# Antibody Fv edits against a biotin/lipoyl-binding protein

The site posed a mixed chemical problem: its strands and loops presented acidic side chains, exposed backbone groups and hydrophobic patches close together. The target was a biotin/lipoyl-binding protein from the Terrabacteria group, possibly a single domain of it. All structures and binding outcomes were computed, and none came from an assay.

Target: MVEDEREKALAGSVKPAHTGEARVYAPMPGLVIGVAVEIGASVTLGQTVVVLEAMKMENDLAAPRAGTIKEIKVSKGQTVNQGDVLVVIG

Starting Fv: VH: QVQLVQSGAEVKKPGSSVKVSCKASGGTYNSYTIGWVRQAPGQGLEWVGSVRVILGTTNYARKFQGRVTITADKSSNIAYMELTSLRFEDTAVYYCARSESRQIYPFIKKYYYGMEVWGQGTTVTVSS VL: QSALTQPPSASGSPGQSVTISCTGTYNDIEDFDYVSWYQQHAGKVPKLMIFEDSKRSSGVPDRFSGSKSGNTASLTVSGLQAEDEADYYCSSYRRGFRLDVFGGGTKLTVL

Modelled complex:
């Protein structure tokens, strides 16, 4: 229950980008289980781009809009902190 | 709605291999896991392994490590389970089953455990 | 790797409650091991009834309930009906590792 409330608070902090670049942030500390995209790939709204193990579960982090993957700042096995930029979409 | 359709029944000799397919219809590139579960005649369910389709990562039950290979082709929505060095004891119905992530917040999907959708099963018979 | 022990059989009369146990040998922290329950009628594919210890799958009547305490999970079927006669399997899912194991199954007979 407490973890669900924290997840809700973190989700409310995602800032959409309407023009230019969009960024996918780590919503909580965790371990990157995998990166589901490559630089130059096209993505659609809601498409999983990073899988993060946090709070004893896998969490899929989705693209906040369609675009092209410009930068991938993480790799499988890397630990991340809340707020770290994981992927940049252009 | 998602359906899983498996390849047809197989009759194999001891020492050979079998490869069973599992095609998801209505599926997408969304995060999901295909699990493989077998059931020998008159016996219970036994987990063989799984693949998380979008990442290609696999997990195998210790009993099957070294003999099983589970793969997924996300472009076709087909998962495969190959079992080698077949024995009489491998005679079973082999099921694929799907678990998927569910959206809990904007842009965050949590993996929910539970095999919600099951294929029809593929009977593999190992006989001489 | 964990093994899950279920009684091989259980029975009850219509309208009664029956509880099926599932006991693990795994010694991890309790909140790492989610338990699911599956119903399988003869000749049919398994159906997910309960996931995450106590959550009912879509379309499952509320007379099916799950709980977990320590290293034991329980499936309770209240208001027993003839169609509840089936085999019931628990499974344990180790969060973060995606490893499953099934119990041996319990044949539920409605008298």
């Amino acid at each position: 229950m407490v973890e669900d409330e924290r997840e809700k608070a973190l989700a409310g902090s995602v800032k959409p980008a309407h023009t230019g670049e969009a960024r996918v942030y780590a919503p909580m500390p965790g371990l990157v289980i995998g990166v589901a995209v490559e630089i130059g790939a096209s993505v659609t709204l809601g498409q999983t781009v990073v899988v993060l193990e946090a709070m004893k579960m896998e969490n899929d982090l989705a693209a906040p809009r369609a675009g092209t993957i410009k930068e991938i700042k993480v790799s499988k096995g890397q630990t991340v902190n809340q707020g770290d930029v994981l992927v940049v979409i252009g | 709605q998602v359906q899983l359709v498996q390849s047809g029944a197989e009759v194999k000799k001891p020492g050979s291999s079998v490869k069973v397919s599992c095609k998801a219809s209505g599926g997408t590139y969304n995060s999901y896991t295909i699990g493989w579960v077998r059931q020998a005649p008159g016996q219970g369910l036994e987990w063989v392994g799984s693949v998380r389709v979008i990442l290609g990562t696999t997990n195998y039950a210790r009993k099957f490590q070294g003999r099983v290979t589970i793969t997924a082709d996300k472009s076709s929505n087909i998962a495969y389970m190959e079992l080698t060095s077949l024995r009489f004891e491998d005679t079973a119905v082999y099921y694929c089953a799907r678990s998927e992530s569910r959206q809990i917040y904007p842009f965050i999907k949590k993996y929910y455990y539970g095999m919600e959708v099951w294929g029809q099963g593929t009977t593999v018979t190992v006989s001489s | 790797q964990s093994a899950l022990t279920q009684p091989p059989s259980a029975s009850g009369s219509p309208g009664q409650s029956v509880t099926i146990s599932c006991t693990g040998t795994y010694n991890d922290i309790e909140d790492f091991d989610y338990v699911s329950w599956y119903q399988q009628h003869a000749g049919k594919v398994p159906k997910l009834m309960i996931f995450e210890d106590s959550k009912r799958s879509s379309g499952v009547p509320d007379r099916f309930s799950g709980s977990k305490s320590g290293n034991t999970a329980s499936l309770t079927v209240s208001g027993l009906q003839a169609e509840d006669e089936a085999d019931y399997y628990c499974s344990s899912y180790r969060r973060g590792f995606r490893l499953d194991v099934f119990g041996g199954g319990t044949k539920l007979t409605v008298l």

HC and LC denote the binder's heavy and light chains, each numbered sequentially. The parent in each trial was the best design up to that point.

1. The HC edits were I to R at position 54, L to A at 55 and F to D at 107. HC I54 had touched target A36 and T48; HC L55, target I33, G34, A36 and V51; and HC F107, target L45, A62 and P64. Predicted affinity decreased. No reliable pose emerged, plausibly because three hydrophobic contacts were disrupted together.

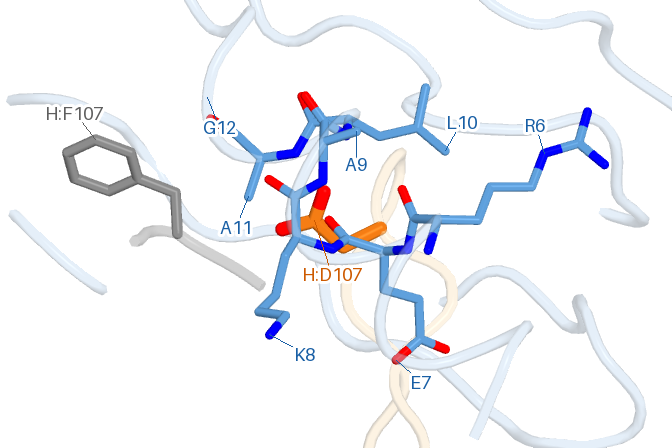
HC F to D at 107, overlaid on the parent's pose, with the old side chain gray, the new one orange and target R6 to G12 blue. These views use one predicted model apiece and draw its polar contacts as dashes; the discussion ignores those that don't recur across predictions.

2. I became V at both HC positions 54 and 108. The first had contacted target A36 and T48, the second target P27. Predicted affinity increased, and the variant became the parent. In a shifted pose, HC V54 retained target T48, while HC V108 reached target P27 and L61. Smaller side chains may have allowed a better fit.

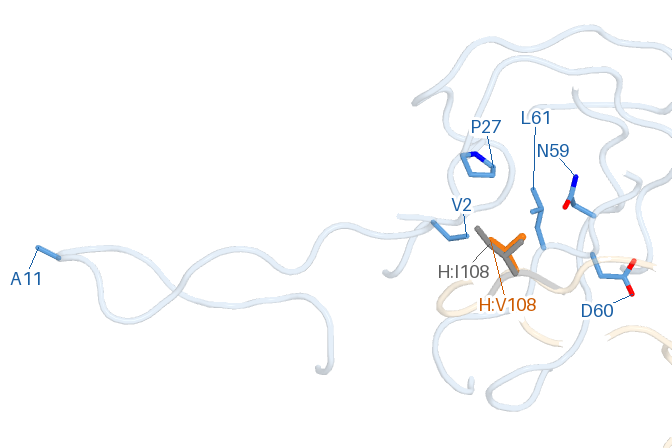
HC I to V at 108, near target P27, N59, D60 and L61.

3. This trial combined HC S to I at 101 with HC F to W at 107. The serine had no stable contact in this parent, whereas the phenylalanine lay against target L45, A62 and P64. Predicted affinity decreased sharply. The binder could not be placed reliably; added bulk at either position may have interfered.

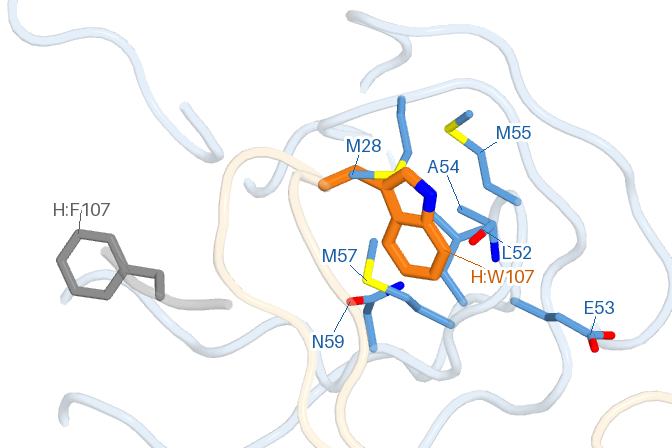
HC F to W at 107, overlaid on the parent's pose, with target M28, E53, M55 and M57.

4. The edits were HC R to I at 52 and HC S to K at 101. The arginine had formed salt bridges with target E58 and D60, and the serine had lacked a lasting partner. Predicted affinity was essentially unchanged, so the parent was kept. HC I52 grazed target I33 and E58, and HC K101 grazed target D60. These contacts did not explain why losing both salt bridges was tolerated.

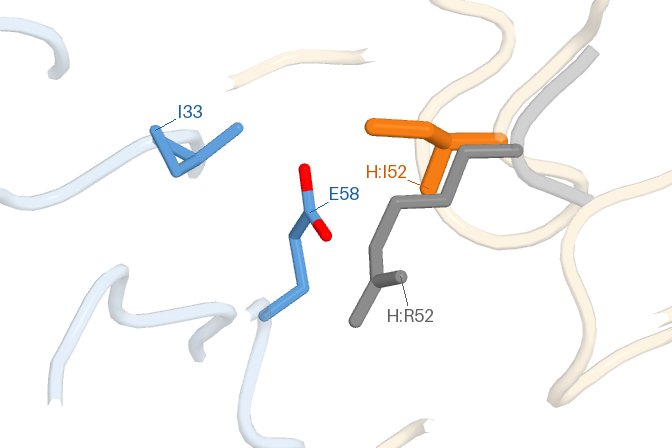
HC R to I at 52, near target I33 and E58, with the parent overlaid on the new pose.

5. Three HC edits came together: S to D at 31, R to M at 52 and L to M at 55. The serine had brushed target T48 and D60, the arginine had paired with target E58 and D60, and the leucine had covered target G34, A36 and V51. A large decrease in predicted affinity followed, with no dependable pose. Making the binder more negative beside target acids may have contributed.

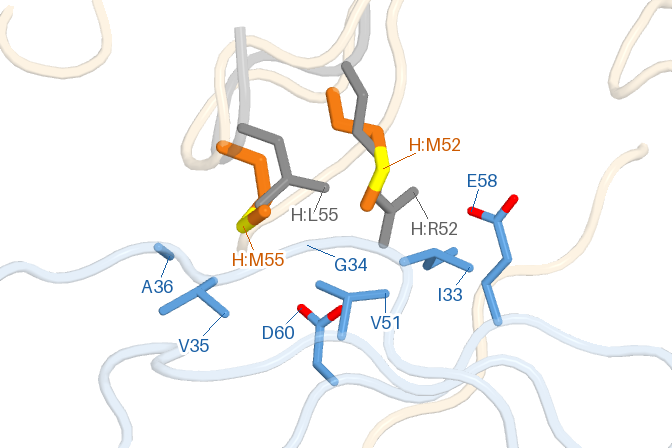
HC L to M at 55 and R to M at 52, with target G34, A36, V51, E58 and D60.

6. HC V to F at 54 accompanied LC R to N at 95 and LC R to Y at 98. The valine had touched target T48, and the arginines had formed salt bridges with target E53 and E58, respectively. Predicted affinity decreased greatly. The pose was uncertain, and either lost charge pairing or aromatic bulk could have been responsible.

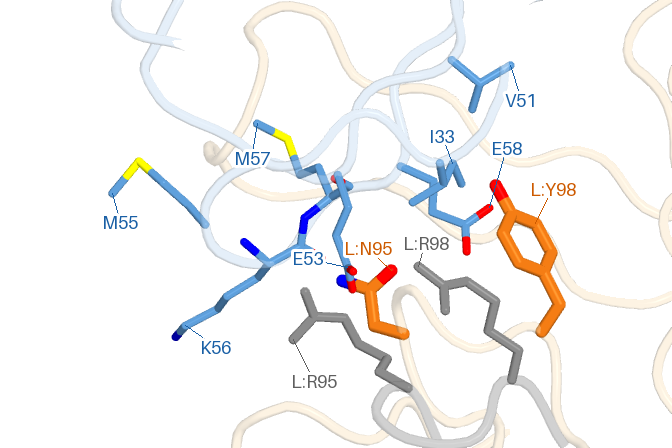
LC R to Y at 98 and R to N at 95, overlaid on the parent's pose, with target I33, E53, K56 and E58.

7. The edits were HC F to I at 107, HC Y to L at 113 and LC R to Y at 98. The phenylalanine had covered target L45, A62 and P64, the tyrosine had skimmed target M57 and E58, and the arginine had engaged target I33 and E58. Predicted affinity decreased. HC I107 lost target A62, HC L113 had no stable contact, and LC Y98 met target E58 without a salt bridge. The pose shifted, replacing backbone hydrogen bonds from HC K109 and Y111 with bonds from HC Q103 and Y105, apparently a poorer arrangement.

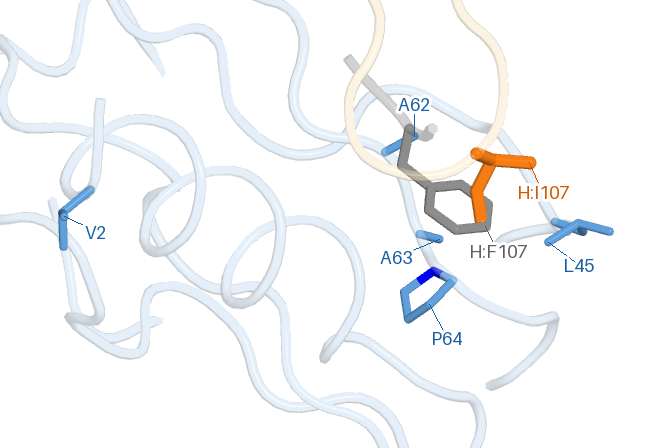
HC F to I at 107, with target L45, A62, A63 and P64.

8. The sole edit was V to W at HC position 108, which had rested on target P27 and L61. Predicted affinity decreased. Tryptophan kept both contacts, added target M28 and hydrogen-bonded to target N59. The contacts alone did not explain the loss, although accommodating the large ring may have strained the loop.

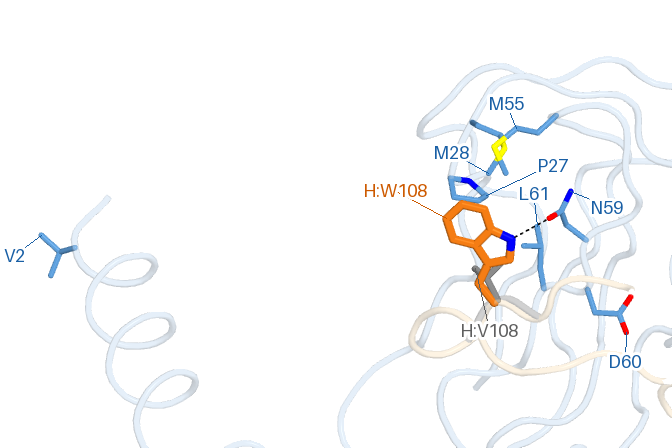
HC V to W at 108, with target P27, M28, N59 and L61.

9. The HC received N to G at 30, V to A at 54 and L to N at 55. The asparagine had grazed target Q47 and T48, the valine had touched target T48, and the leucine had met target G34, A36 and V51. Predicted affinity decreased steeply. No trustworthy pose resulted, perhaps because less hydrophobic surface faced this patch.

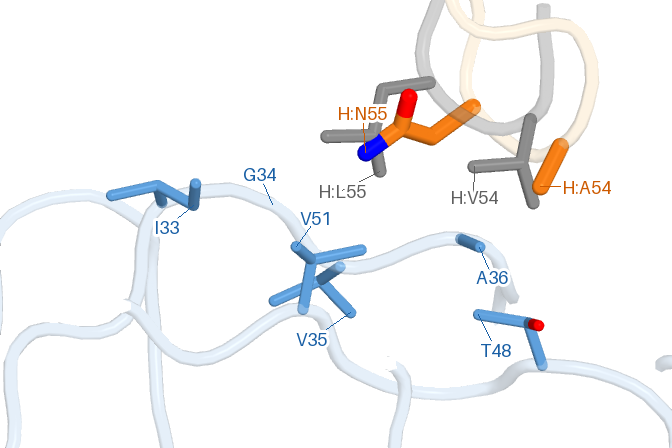
HC L to N at 55 and V to A at 54, with target G34, A36, T48 and V51.

10. This trial joined HC Y to I at 113 with LC F to L at 32 and LC Y to F at 93. HC Y113 had lightly touched target M57 and E58, LC Y93 had brushed target E58, and LC F32 had no persistent contact. The result was a decrease in predicted affinity. HC I113 and LC Y34 packed against target M57, LC L32 grazed target K56, and LC F93 lacked a steady partner. The lost tyrosine hydroxyls near target E58 may have mattered.

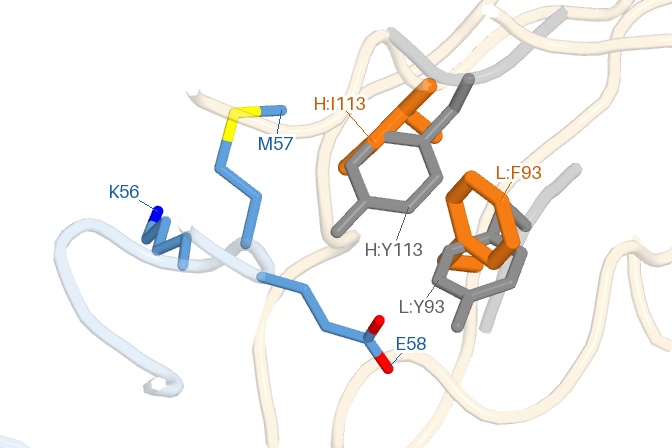
HC Y to I at 113 and LC Y to F at 93, with target K56, M57 and E58.

11. R was changed to Q at LC position 95. The arginine had formed a salt bridge with target E53 and held target K56 through packing and a hydrogen bond to its backbone. Predicted affinity decreased sharply. Glutamine kept only the packing, the pose moved, and HC F107 lost contacts with target L45, A62 and P64 while HC Y105 gained others. The arginine probably helped orient the whole binder.

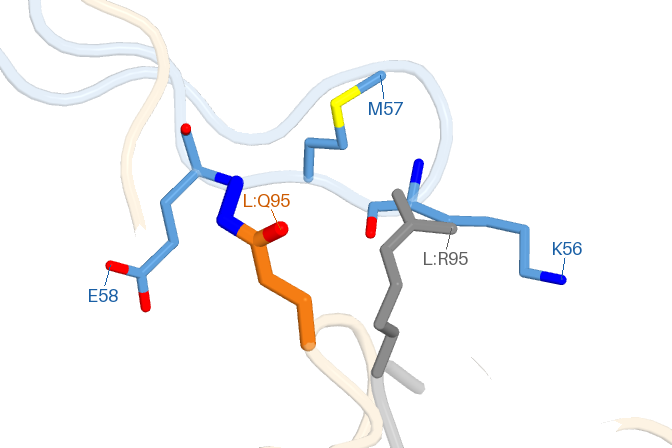
LC R to Q at 95, near target K56, M57 and E58, with the parent overlaid on the new pose.

12. The edit was L to I at HC position 55, which had covered target G34, A36 and V51. Predicted affinity decreased. Isoleucine retained these contacts and added target I33, so lost contacts were not the explanation. Its branching near the backbone may have fitted less well.

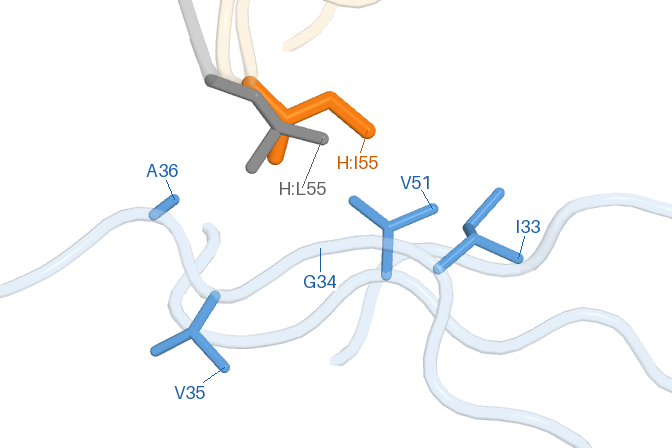
HC L to I at 55, with target I33 to A36 and V51.

13. HC L to P at 55 was combined with LC F to L at 32 and LC Y to S at 93. The leucine had lain on target G34, A36 and V51, the phenylalanine had no regular partner, and the tyrosine had skimmed target E58. The decrease in predicted affinity was large. The pose was unresolved; proline may have distorted its loop, though that edit was not isolated.

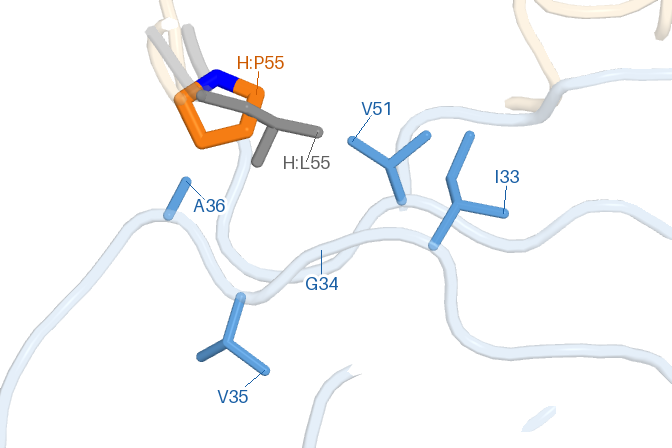
HC L to P at 55, overlaid on the parent's pose, with target I33 to A36 and V51.

14. K was changed to R at HC position 110, which had packed against target M57. Predicted affinity increased, and the edit was carried forward. Arginine kept that packing and hydrogen-bonded to target N59, probably helped by its broader set of donors. LC Y34 and E52 also gained contact with target M57, and LC Y34 bonded to the backbone of target M55.

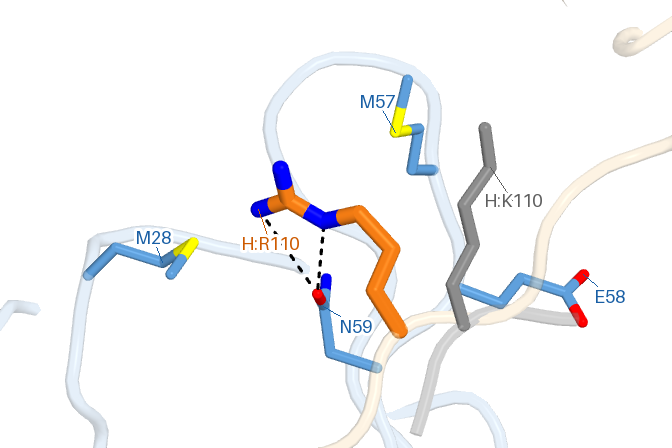
HC K to R at 110, with target M28, M57, E58 and N59.

15. The edits were HC K to S at 109, HC Y to N at 111 and LC G to S at 96. The HC residues had made backbone hydrogen bonds with target D60 and E58, respectively, and the glycine had no stable contact. Predicted affinity increased, and all three edits entered the parent. Both backbone bonds survived, and HC N111 added a hydrogen bond to target D60, a plausible contributor. LC S96 remained unengaged, HC S31 packed against target D60, and LC Y34 lost its recent gains.

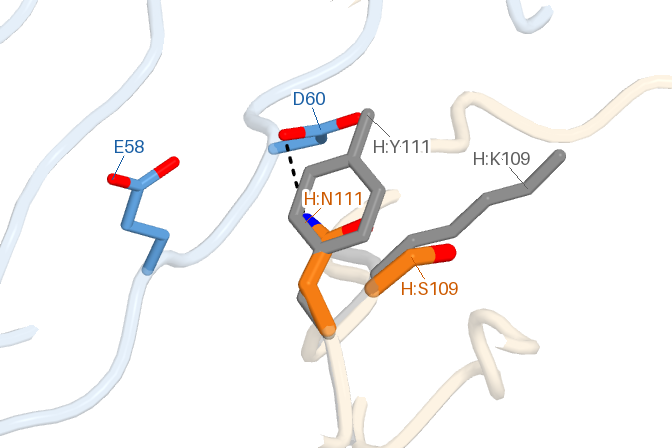
HC Y to N at 111 and K to S at 109, with target E58 and D60.

16. HC T to M at 57 and HC S to K at 101 accompanied LC Y to F at 34. Neither HC residue had a lasting contact, while the tyrosine had packed against target K56 and bonded to its backbone. An increase in predicted affinity made this variant the parent. HC M57 reached target I33, HC K101 formed a salt bridge with target D60, and LC F34 kept only the packing. HC Y105 and Y112 gained target P27 and M57, respectively. Unlike in trial 4, the lysine sat alongside HC R52, so the extra positive charge may have helped, though no edit could be credited alone.

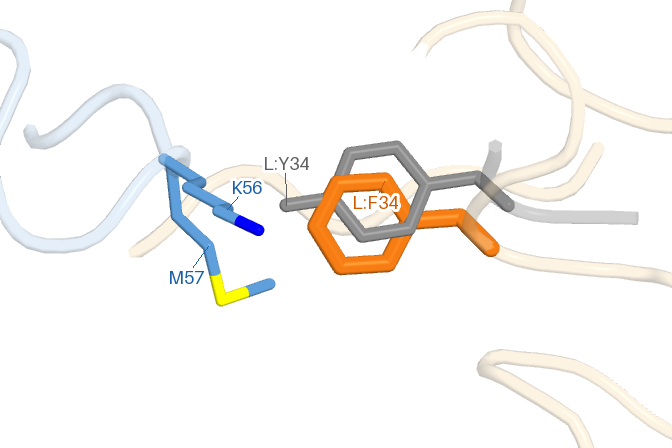
LC Y to F at 34, with target K56 and M57.

The best design came from trial 16, with a confidently modelled interface and predicted affinity far above that of the start. It carried HC V54, M57, K101, V108, S109, R110 and N111, with LC F34 and S96.

Final Fv: VH: QVQLVQSGAEVKKPGSSVKVSCKASGGTYNSYTIGWVRQAPGQGLEWVGSVRVVLGMTNYARKFQGRVTITADKSSNIAYMELTSLRFEDTAVYYCARSEKRQIYPFVSRNYYGMEVWGQGTTVTVSS VL: QSALTQPPSASGSPGQSVTISCTGTYNDIEDFDFVSWYQQHAGKVPKLMIFEDSKRSSGVPDRFSGSKSGNTASLTVSGLQAEDEADYYCSSYRRSFRLDVFGGGTKLTVL

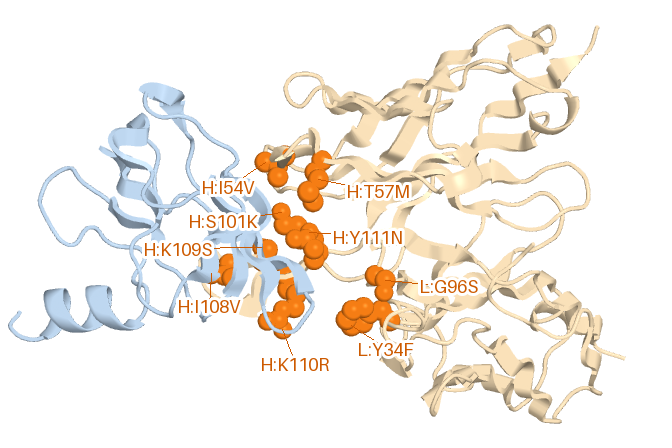
The final complex, with the target pale blue, the binder pale orange and side chains that differ from the start as orange spheres.

## What the predictions favored

The predictions favored positive side chains facing the target's acids: HC R52 at target E58 and D60, HC K101 at target D60, and LC R98 at target E53 and E58. HC R52 was, however, replaceable in one paired edit. Single edits supported arginine at LC 95, which finally held target K56, and at HC 110, beside target M57 and N59. Backbone hydrogen bonds from HC 107, 109 and 111 to target A62, D60 and E58 aligned the long HC loop along a target strand.

The hydrophobic patches favored particular shapes: leucine at HC 55 against target G34, A36 and V51, phenylalanine at HC 107 against target L45 and P64, and compact valines at HC 54 and 108. The predictions argued against tryptophan at HC 108, isoleucine at HC 55, glutamine at LC 95, and every tested combination that replaced HC L55, HC F107 or LC R98. Additional contacts alone did not ensure higher predicted affinity.